The chemical problem at this site is to cover a surface that mixes aromatic and aliphatic side chains with polar groups and exposed backbone. Burying the greasy parts generally helps, but polar groups that lose their water need new partners. The target is an HNH nuclease domain-containing protein from Actinomycetes, and the binder is a nanobody.

Target sequence: MNNPRRLNSARRNKLRARVLATYTHCHLCGKPVDKSLAGTVLPGAPEVDEIIPVSRGGNPYAFENCQLAHRACNRLKSNHTTAWARARLAQQPPELGAGRVNETSMW

Starting nanobody: QVQLQESGGGLVQAGGSLRLSCAASGSTVSVNWVTWYRQAPGKQREWVATMKDSGSTTYASSVEGRFTLSRDNAKNTVYLQMNSLKPEDTAVYYCNLLGDDGNYWGQGTQVTVSS

The predicted pose of the binder on its target:
């Protein structure tokens, strides 16, 4: 008997893999996403953004509702619109910190 | 309901030109970002060019100087003019429209550049 959590996890993992295979840039700030940061909590790490947030009824399993974003950009967007987040990021781009995970240098 | 239709693909010899079209219905190209991607067999999908809602354009380095985006707001269509085509430009080209209410894709149009 399949665990409902396993089925939902498998759907989410497959969707994430498709998003990462399809897109190369953060749809919010327009800058490239370093996919080697996947699985980290670094501000530049790839995340799946729900274009219509789940809190507003968006479907987190529909590929058409999913896009690639940096973790920092996705957290800025939160439950706001794509247009809102893009306007904010155009004024003040995020600090992505592409350096080593254990260092806080802006080299 | 947003729908995108790509057209203009085909077979062309190296050095030739093609113009791809991305016609939208149910959403407006001039208020959204429109992006072209391409995917060759056995390769990852590759970003090609983006037109922002402002009309400003950006291009991947592999196509800059050869490809040009434009739009015709009356026809709700974005164009990708591809000049000086090379065999490595061979791929299915996809149009993507990213709006506040969804992320939409066309079915793709094949471009084949023979040497």
């Amino acid at each position: 008997m399949n665990n409902p959590r396993r089925l939902n996890s498998a759907r989410r993992n497959k969707l994430r893999a498709r998003v990462l295979a399809t897109y190369t840039h953060c749809h919010l700030c327009g800058k490239p996403v370093d996919k080697s940061l996947a699985g980290t909590v670094l501000p530049g790490a790839p995340e799946v953004d729900e274009i219509i947030p789940v809190s507003r009824g968006g479907n987190p399993y529909a590929f058409e509702n999913c896009q690639l974003a940096h973790r920092a950009c996705n957290r800025l967007k939160s439950n706001h619109t794509t247009a809102w987040a893009r306007a904010r990021l155009a004024q003040q781009p995020p600090e992505l910190g592409a350096g080593r995970v254990n260092e806080t240098s802006m080299w | 309901q947003v729908q995108l239709q790509e057209s203009g693909g085909g077979l062309v010899q190296a050095g030739g030109s093609l113009r791809l079209s991305c016609a939208a219905s149910g959403s407006t190209v001039s208020v959204n970002w429109v992006t072209w991607y391409r995917q060759a067999p056995g390769k990852q999908r590759e970003w090609v060019a983006t037109m922002k809602d402002s009309g400003s354009t950006t291009y991947a380095s592999s196509v800059e100087g050869r490809f040009t985006l434009s739009r015709d707001n009356a026809k709700n269509t974005v164009y990708l003019q591809m000049n000086s085509l090379k065999p490595e430009d061979t791929a299915v080209y996809y149009c993507n429209l990213l709006g506040d209410d969804g992320n939409y894709w066309g079915q793709g149009t094949q471009v084949t550049v023979s040497s």

All structures and binding effects here are computed, so none should be taken as an experimental result. Numbering runs sequentially along each chain rather than following an antibody scheme. Every substitution is in the binder and is made on the running best. At first that is the starting design, which has no reliable placement on the target.

N103D, in CDR3, comes out behind in the prediction. It trades a neutral amide for a carboxylate of similar shape, but neither design is placed reliably, so contacts cannot explain the loss.

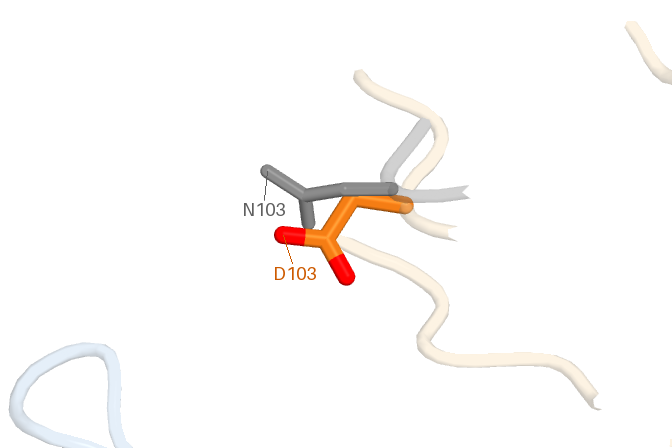
N103D, with the old binder laid onto the new pose, the old side chain in gray and the new one in orange; target residues, blue in close-ups, are too distant to draw. These views use one predicted model apiece and draw its polar contacts as dashes; a bond that most other predictions lack is treated as absent in the text.

G99T+N103Y is expected to be a weaker binder than the start. It replaces a flexible glycine and adds a large ring to CDR3. The binding mode remains uncertain, and the effects of the two substitutions cannot be separated.

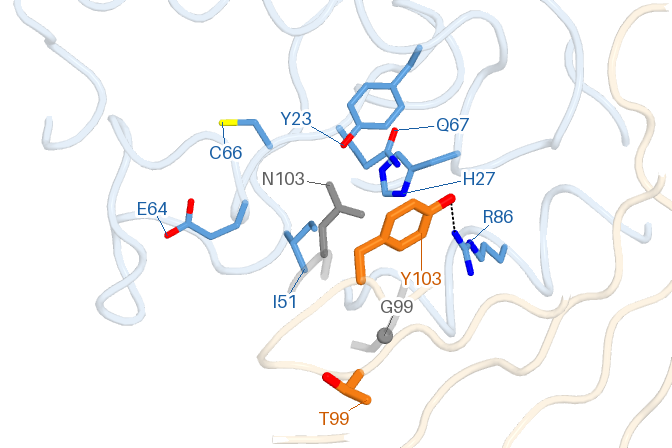
G99T+N103Y, with target residues including Y23, I51, Q67 and R86.

N96P+L98F, also in CDR3, is disfavored by the calculation. Proline removes a backbone NH and phenylalanine adds aromatic bulk, but again there is no dependable complex to interpret.

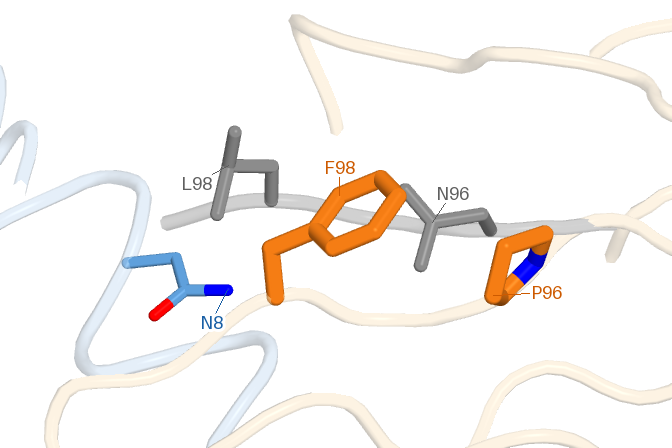
N96P+L98F, with the old binder laid onto the new pose and target N8 drawn.

N103L is expected to reduce affinity. A hydrocarbon of about the same size replaces the amide, and the nanobody still finds no clear position, which leaves the cause open. The start remains the running best.

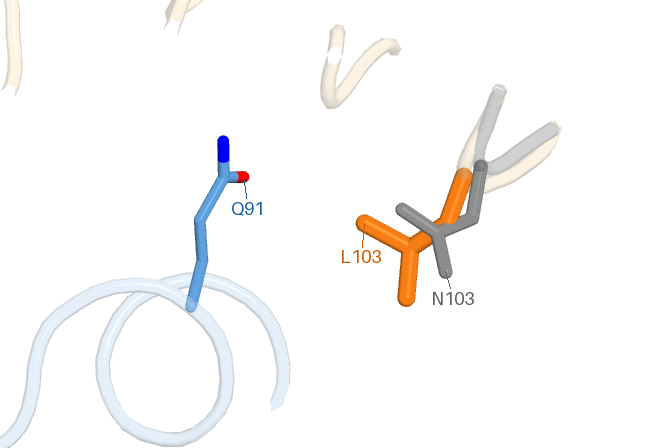
N103L, with the old binder laid onto the new pose and target Q91 drawn.

L98F is predicted to boost binding and becomes the running best. The nanobody now takes a defined position, with F98 lying against target H27, I51, Q67 and R86 and its backbone hydrogen bonding to R86. The ring may fit this patch better than leucine does. The result also suggests that proline was the liability in N96P+L98F.

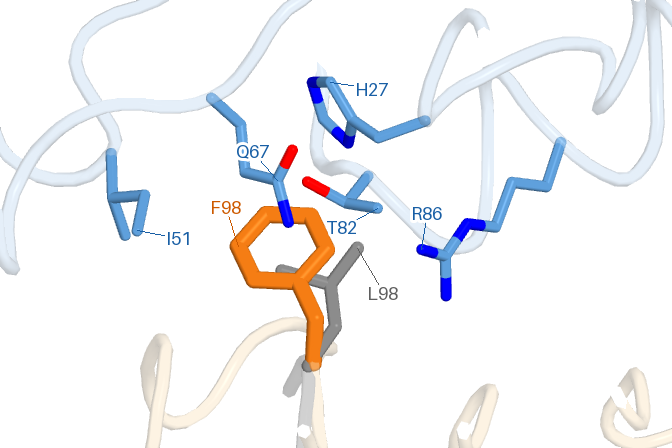
L98F, with target H27, I51, Q67, T82 and R86.

K52R+G99S comes out far behind the L98F design in the prediction. Beforehand, binder K52 in CDR2 only grazes target C29 and G30, and binder G99 just reaches target R86. Afterward the complex is no longer well defined. Both substitutions add bulk close to the target, and either could be responsible.

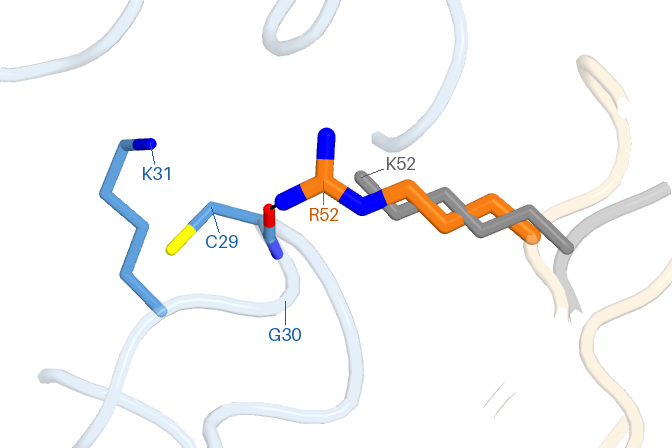
The K52R substitution of this pair, with target C29, G30 and K31.

G99R is predicted to diminish binding sharply. Glycine's light contact with target R86 gives way to an uncertain binding mode. Repulsion between two arginines is plausible, but the variants carrying neutral threonine or serine here also fall behind, albeit with second substitutions. A broader inference is that the loop needs glycine's small size or backbone freedom.

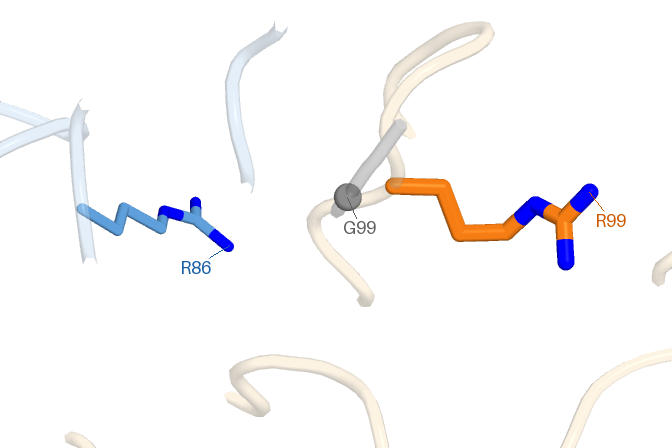
G99R, with target R86.

With F98Y+G102D, the nanobody is expected to be a much weaker binder. In the running best, F98 covers target H27, I51, Q67 and R86, while G102 in CDR3 brushes I51. The variant cannot be placed reliably. A new hydroxyl or carboxylate beside the nonpolar I51 could be costly to bury, though the pair does not show which matters more.

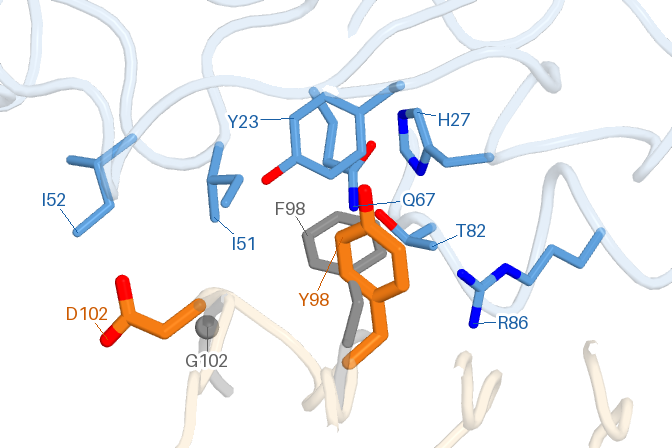
F98Y+G102D laid onto the earlier design's pose, with target residues including H27, I51, Q67 and R86.

The calculation strongly disfavors N103T. Binder N103 hydrogen bonds to target Y23 and to the backbone of C66, and it rests against I51. With threonine, no dependable complex remains. Its shorter polar reach and branching next to the backbone may not suit the loop as it stands.

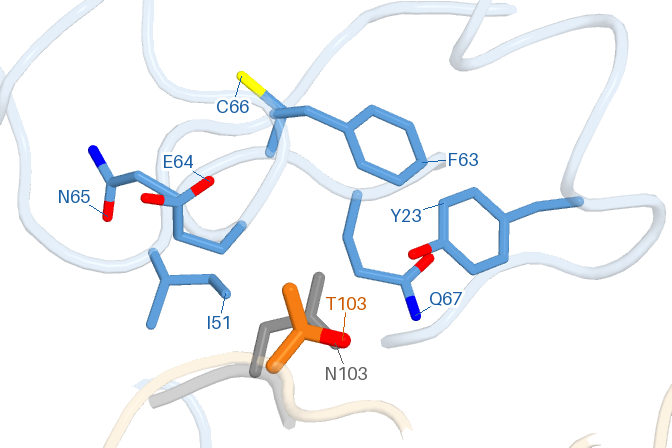
N103T, with target residues including Y23, I51, E64 and C66.

F98T is expected to enhance affinity greatly, and it becomes the running best. Threonine keeps the ring's contacts with target H27, I51 and Q67, along with the backbone hydrogen bond to R86. It gives up packing against R86 but adds a hydrogen bond to Q67, which neither a leucine nor a phenylalanine side chain can make.

Elsewhere, binder N96 gains its own hydrogen bond to target Q67, and the backbone of binder N103 pairs with that of target E64. Packing is lost between binder W33 and target H27, and between binder D100 and target T82. A reasonable reading is that the smaller residue lets CDR3 settle into a polar network worth more than the lost packing.

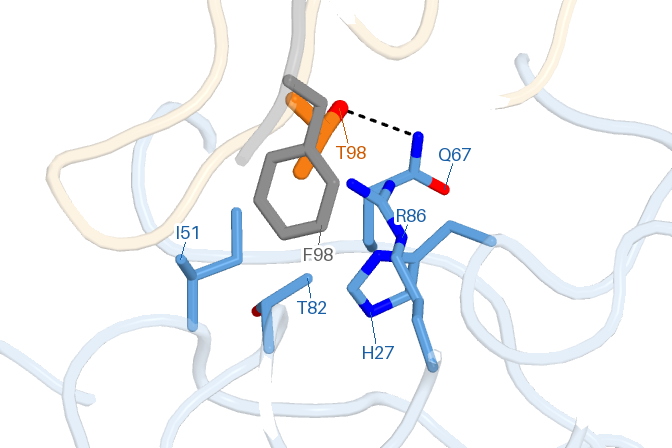
F98T, with target H27, I51, Q67, T82 and R86.

N103T, now made on the T98 design, comes out far behind in the prediction. Here the asparagine touches target I51 and hydrogen bonds to Y23 and the C66 backbone, while its own backbone pairs with E64. The variant has no trustworthy placement, so T98 is evidently not enough to accommodate a threonine at 103.

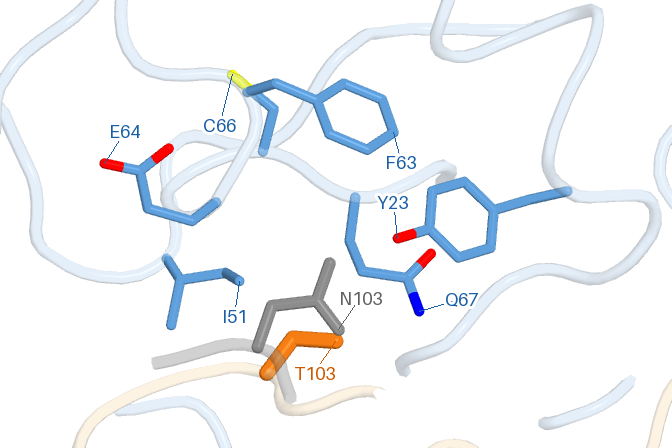
N103T laid onto the earlier design's pose, with target residues including Y23, I51, E64 and C66.

N96D is expected to reduce affinity substantially. The asparagine's hydrogen bond to target Q67 disappears, the aspartate finds no lasting partner, and the nanobody shifts on the target. The two side chains have nearly the same shape, so the likely cause is the added charge or the loss of a hydrogen bond donor.

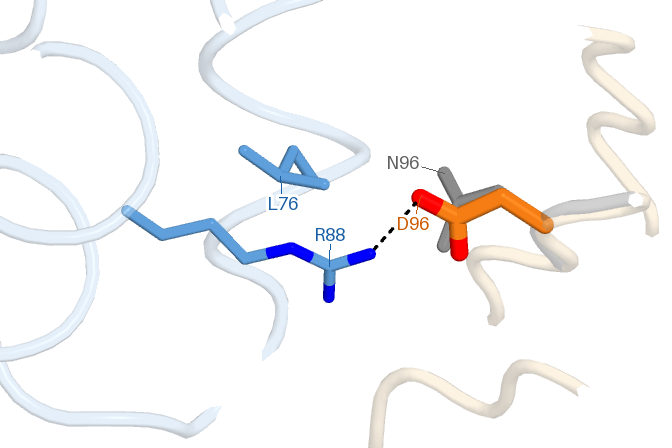
N96D, with the old binder laid onto the new pose and target L76 and R88 drawn.

For N103E, the calculation predicts much weaker binding. The asparagine's contacts with target Y23, I51, E64 and C66 give way to a poorly defined complex. Glutamate is longer, cannot donate a side-chain hydrogen bond, and would bring negative charge near target E64. Any of these may contribute, and the last two would also apply to N103D.

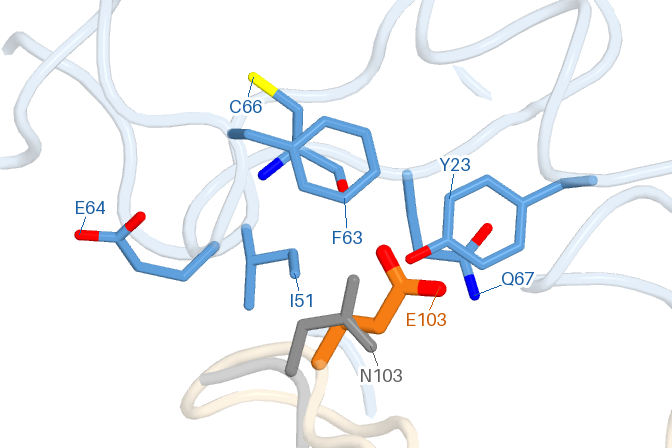
N103E laid onto the earlier design's pose, with target residues including Y23, I51, E64 and C66.

N103V comes out about level in the prediction, so the T98 design stays the running best. Valine loses the hydrogen bonds to target Y23 and C66, but it sits against I51 and E64 and preserves the backbone pairing with E64. Binder W33 in CDR1 gains contact with target H27 and L28, while binder N96 loses its bond to Q67. Added packing appears to offset the missing hydrogen bonds, and a branched side chain can evidently fit here.

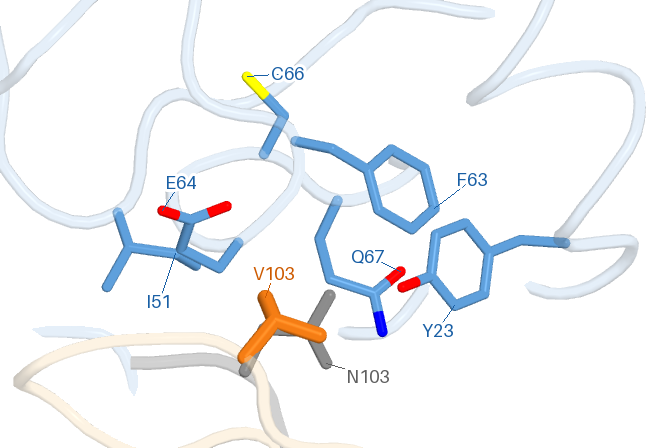
N103V, with target residues including Y23, I51, E64 and C66.

D100T+N103T comes out ahead in the prediction, and both substitutions join the running best. Binder D100, in CDR3, lies against target T81 and hydrogen bonds to the backbone of T82 and A83, whereas T100 merely grazes I51. Binder T103 loses the bond to target C66 but keeps the Y23 hydrogen bond and the E64 backbone pairing, and it nestles against I51, E64 and Q67. As with valine, binder W33 gains target H27 and L28 and binder N96 loses its Q67 bond. Binder T98 also stops packing against target I51.

Since N103T alone does so poorly on the same background, D100T is what makes it workable. Perhaps releasing the aspartate's hold lets the loop reposition. D100T is never tested alone, so its value beside N103 is unknown.

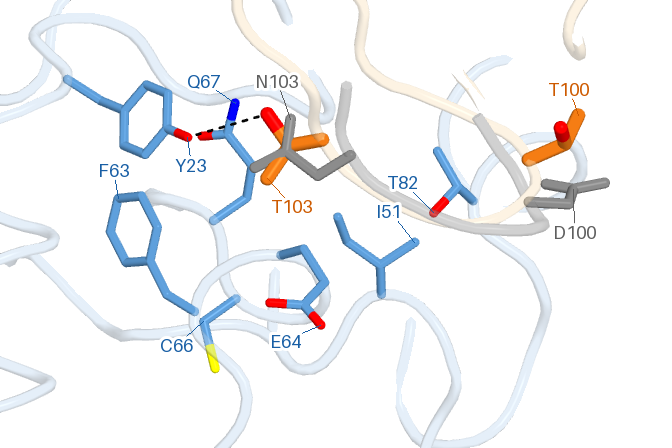
D100T+N103T, with target residues including Y23, I51, E64, Q67 and T82.

T103L is predicted to diminish binding severely. Leucine touches target Y23 and Q67, but it loses the Y23 hydrogen bond, the packing against I51 and E64, and the backbone pairing. Valine is tolerated in the earlier background, so leucine's length and shape may matter more than its lack of a hydroxyl.

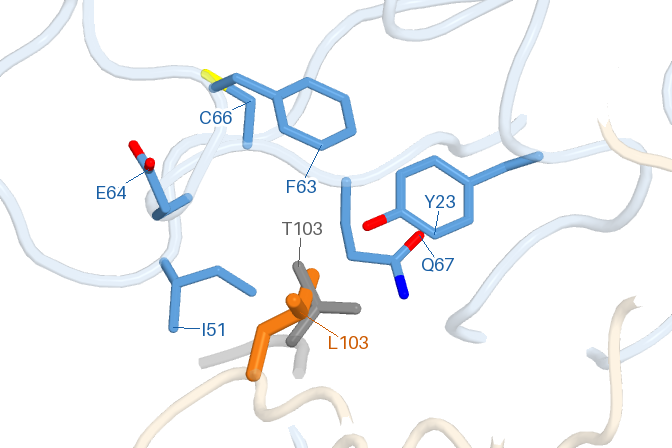
T103L, with target residues including Y23, I51, E64 and Q67.

N96W is strongly disfavored by the calculation. The asparagine now makes only slight contact with target Y23 and Q67, while tryptophan spreads over T22, Y23 and F63. However, binder T103 loses its hydrogen bond to target Y23 and its packing against I51 and E64. The large ring seems to gain its contacts by disturbing more valuable ones.

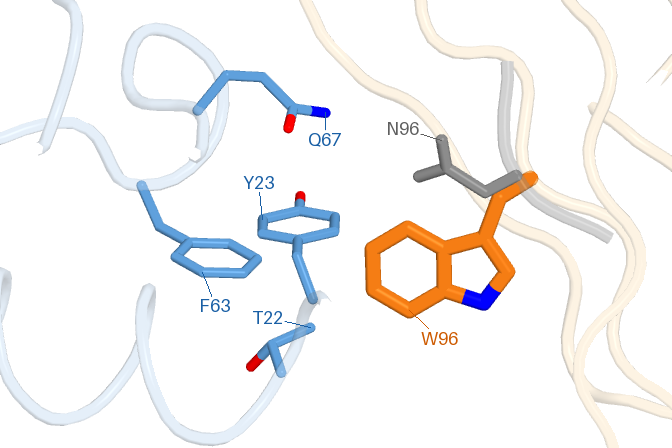
N96W, with target T22, Y23, F63 and Q67.

The best design overall is L98T+D100T+N103T relative to the start. It is expected to be a much stronger binder than the starting nanobody, and its interface is modelled with confidence.

Final nanobody: QVQLQESGGGLVQAGGSLRLSCAASGSTVSVNWVTWYRQAPGKQREWVATMKDSGSTTYASSVEGRFTLSRDNAKNTVYLQMNSLKPEDTAVYYCNLTGTDGTYWGQGTQVTVSS

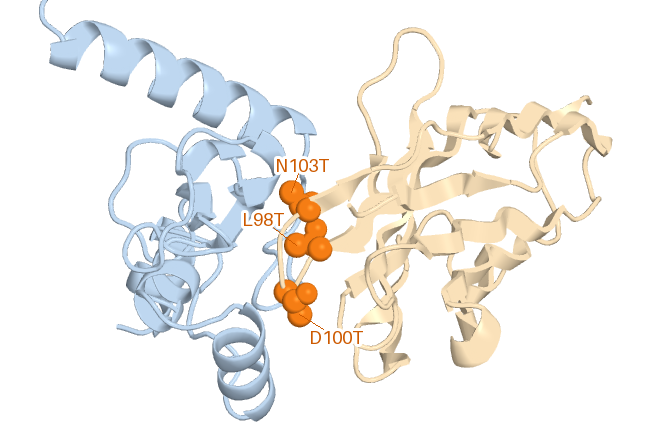
The final complex, with the target in pale blue, the binder in pale orange, and the side chains from L98T+D100T+N103T as orange spheres.

The predictions favor compact, neutral, hydrogen bonding side chains at binder positions 98 and 103. T98 rests on target H27, bonds to Q67, and reaches R86 through its backbone. T103 bonds to target Y23, fits against I51, E64 and Q67, and pairs its backbone with E64, but it is favored only together with T100. Aromatic residues, none of them varied here, complete the modelled interface. Binder W33 covers target H27 through G30 and R86. From the framework, Y37 meets target Y23, W47 meets H25, and W105 lies against T22 and Y23 while hydrogen bonding to the latter.

The calculation disfavors acidic residues at binder positions 96 and 103, tryptophan at 96, and leucine at 103. It also supports keeping G99 and, more tentatively, K52 and G102, which are changed only in pairs. Overall, the predictions reward a CDR3 that fits closely enough to hydrogen bond with target Y23, Q67 and the E64 backbone, and they penalize added bulk that disrupts those bonds.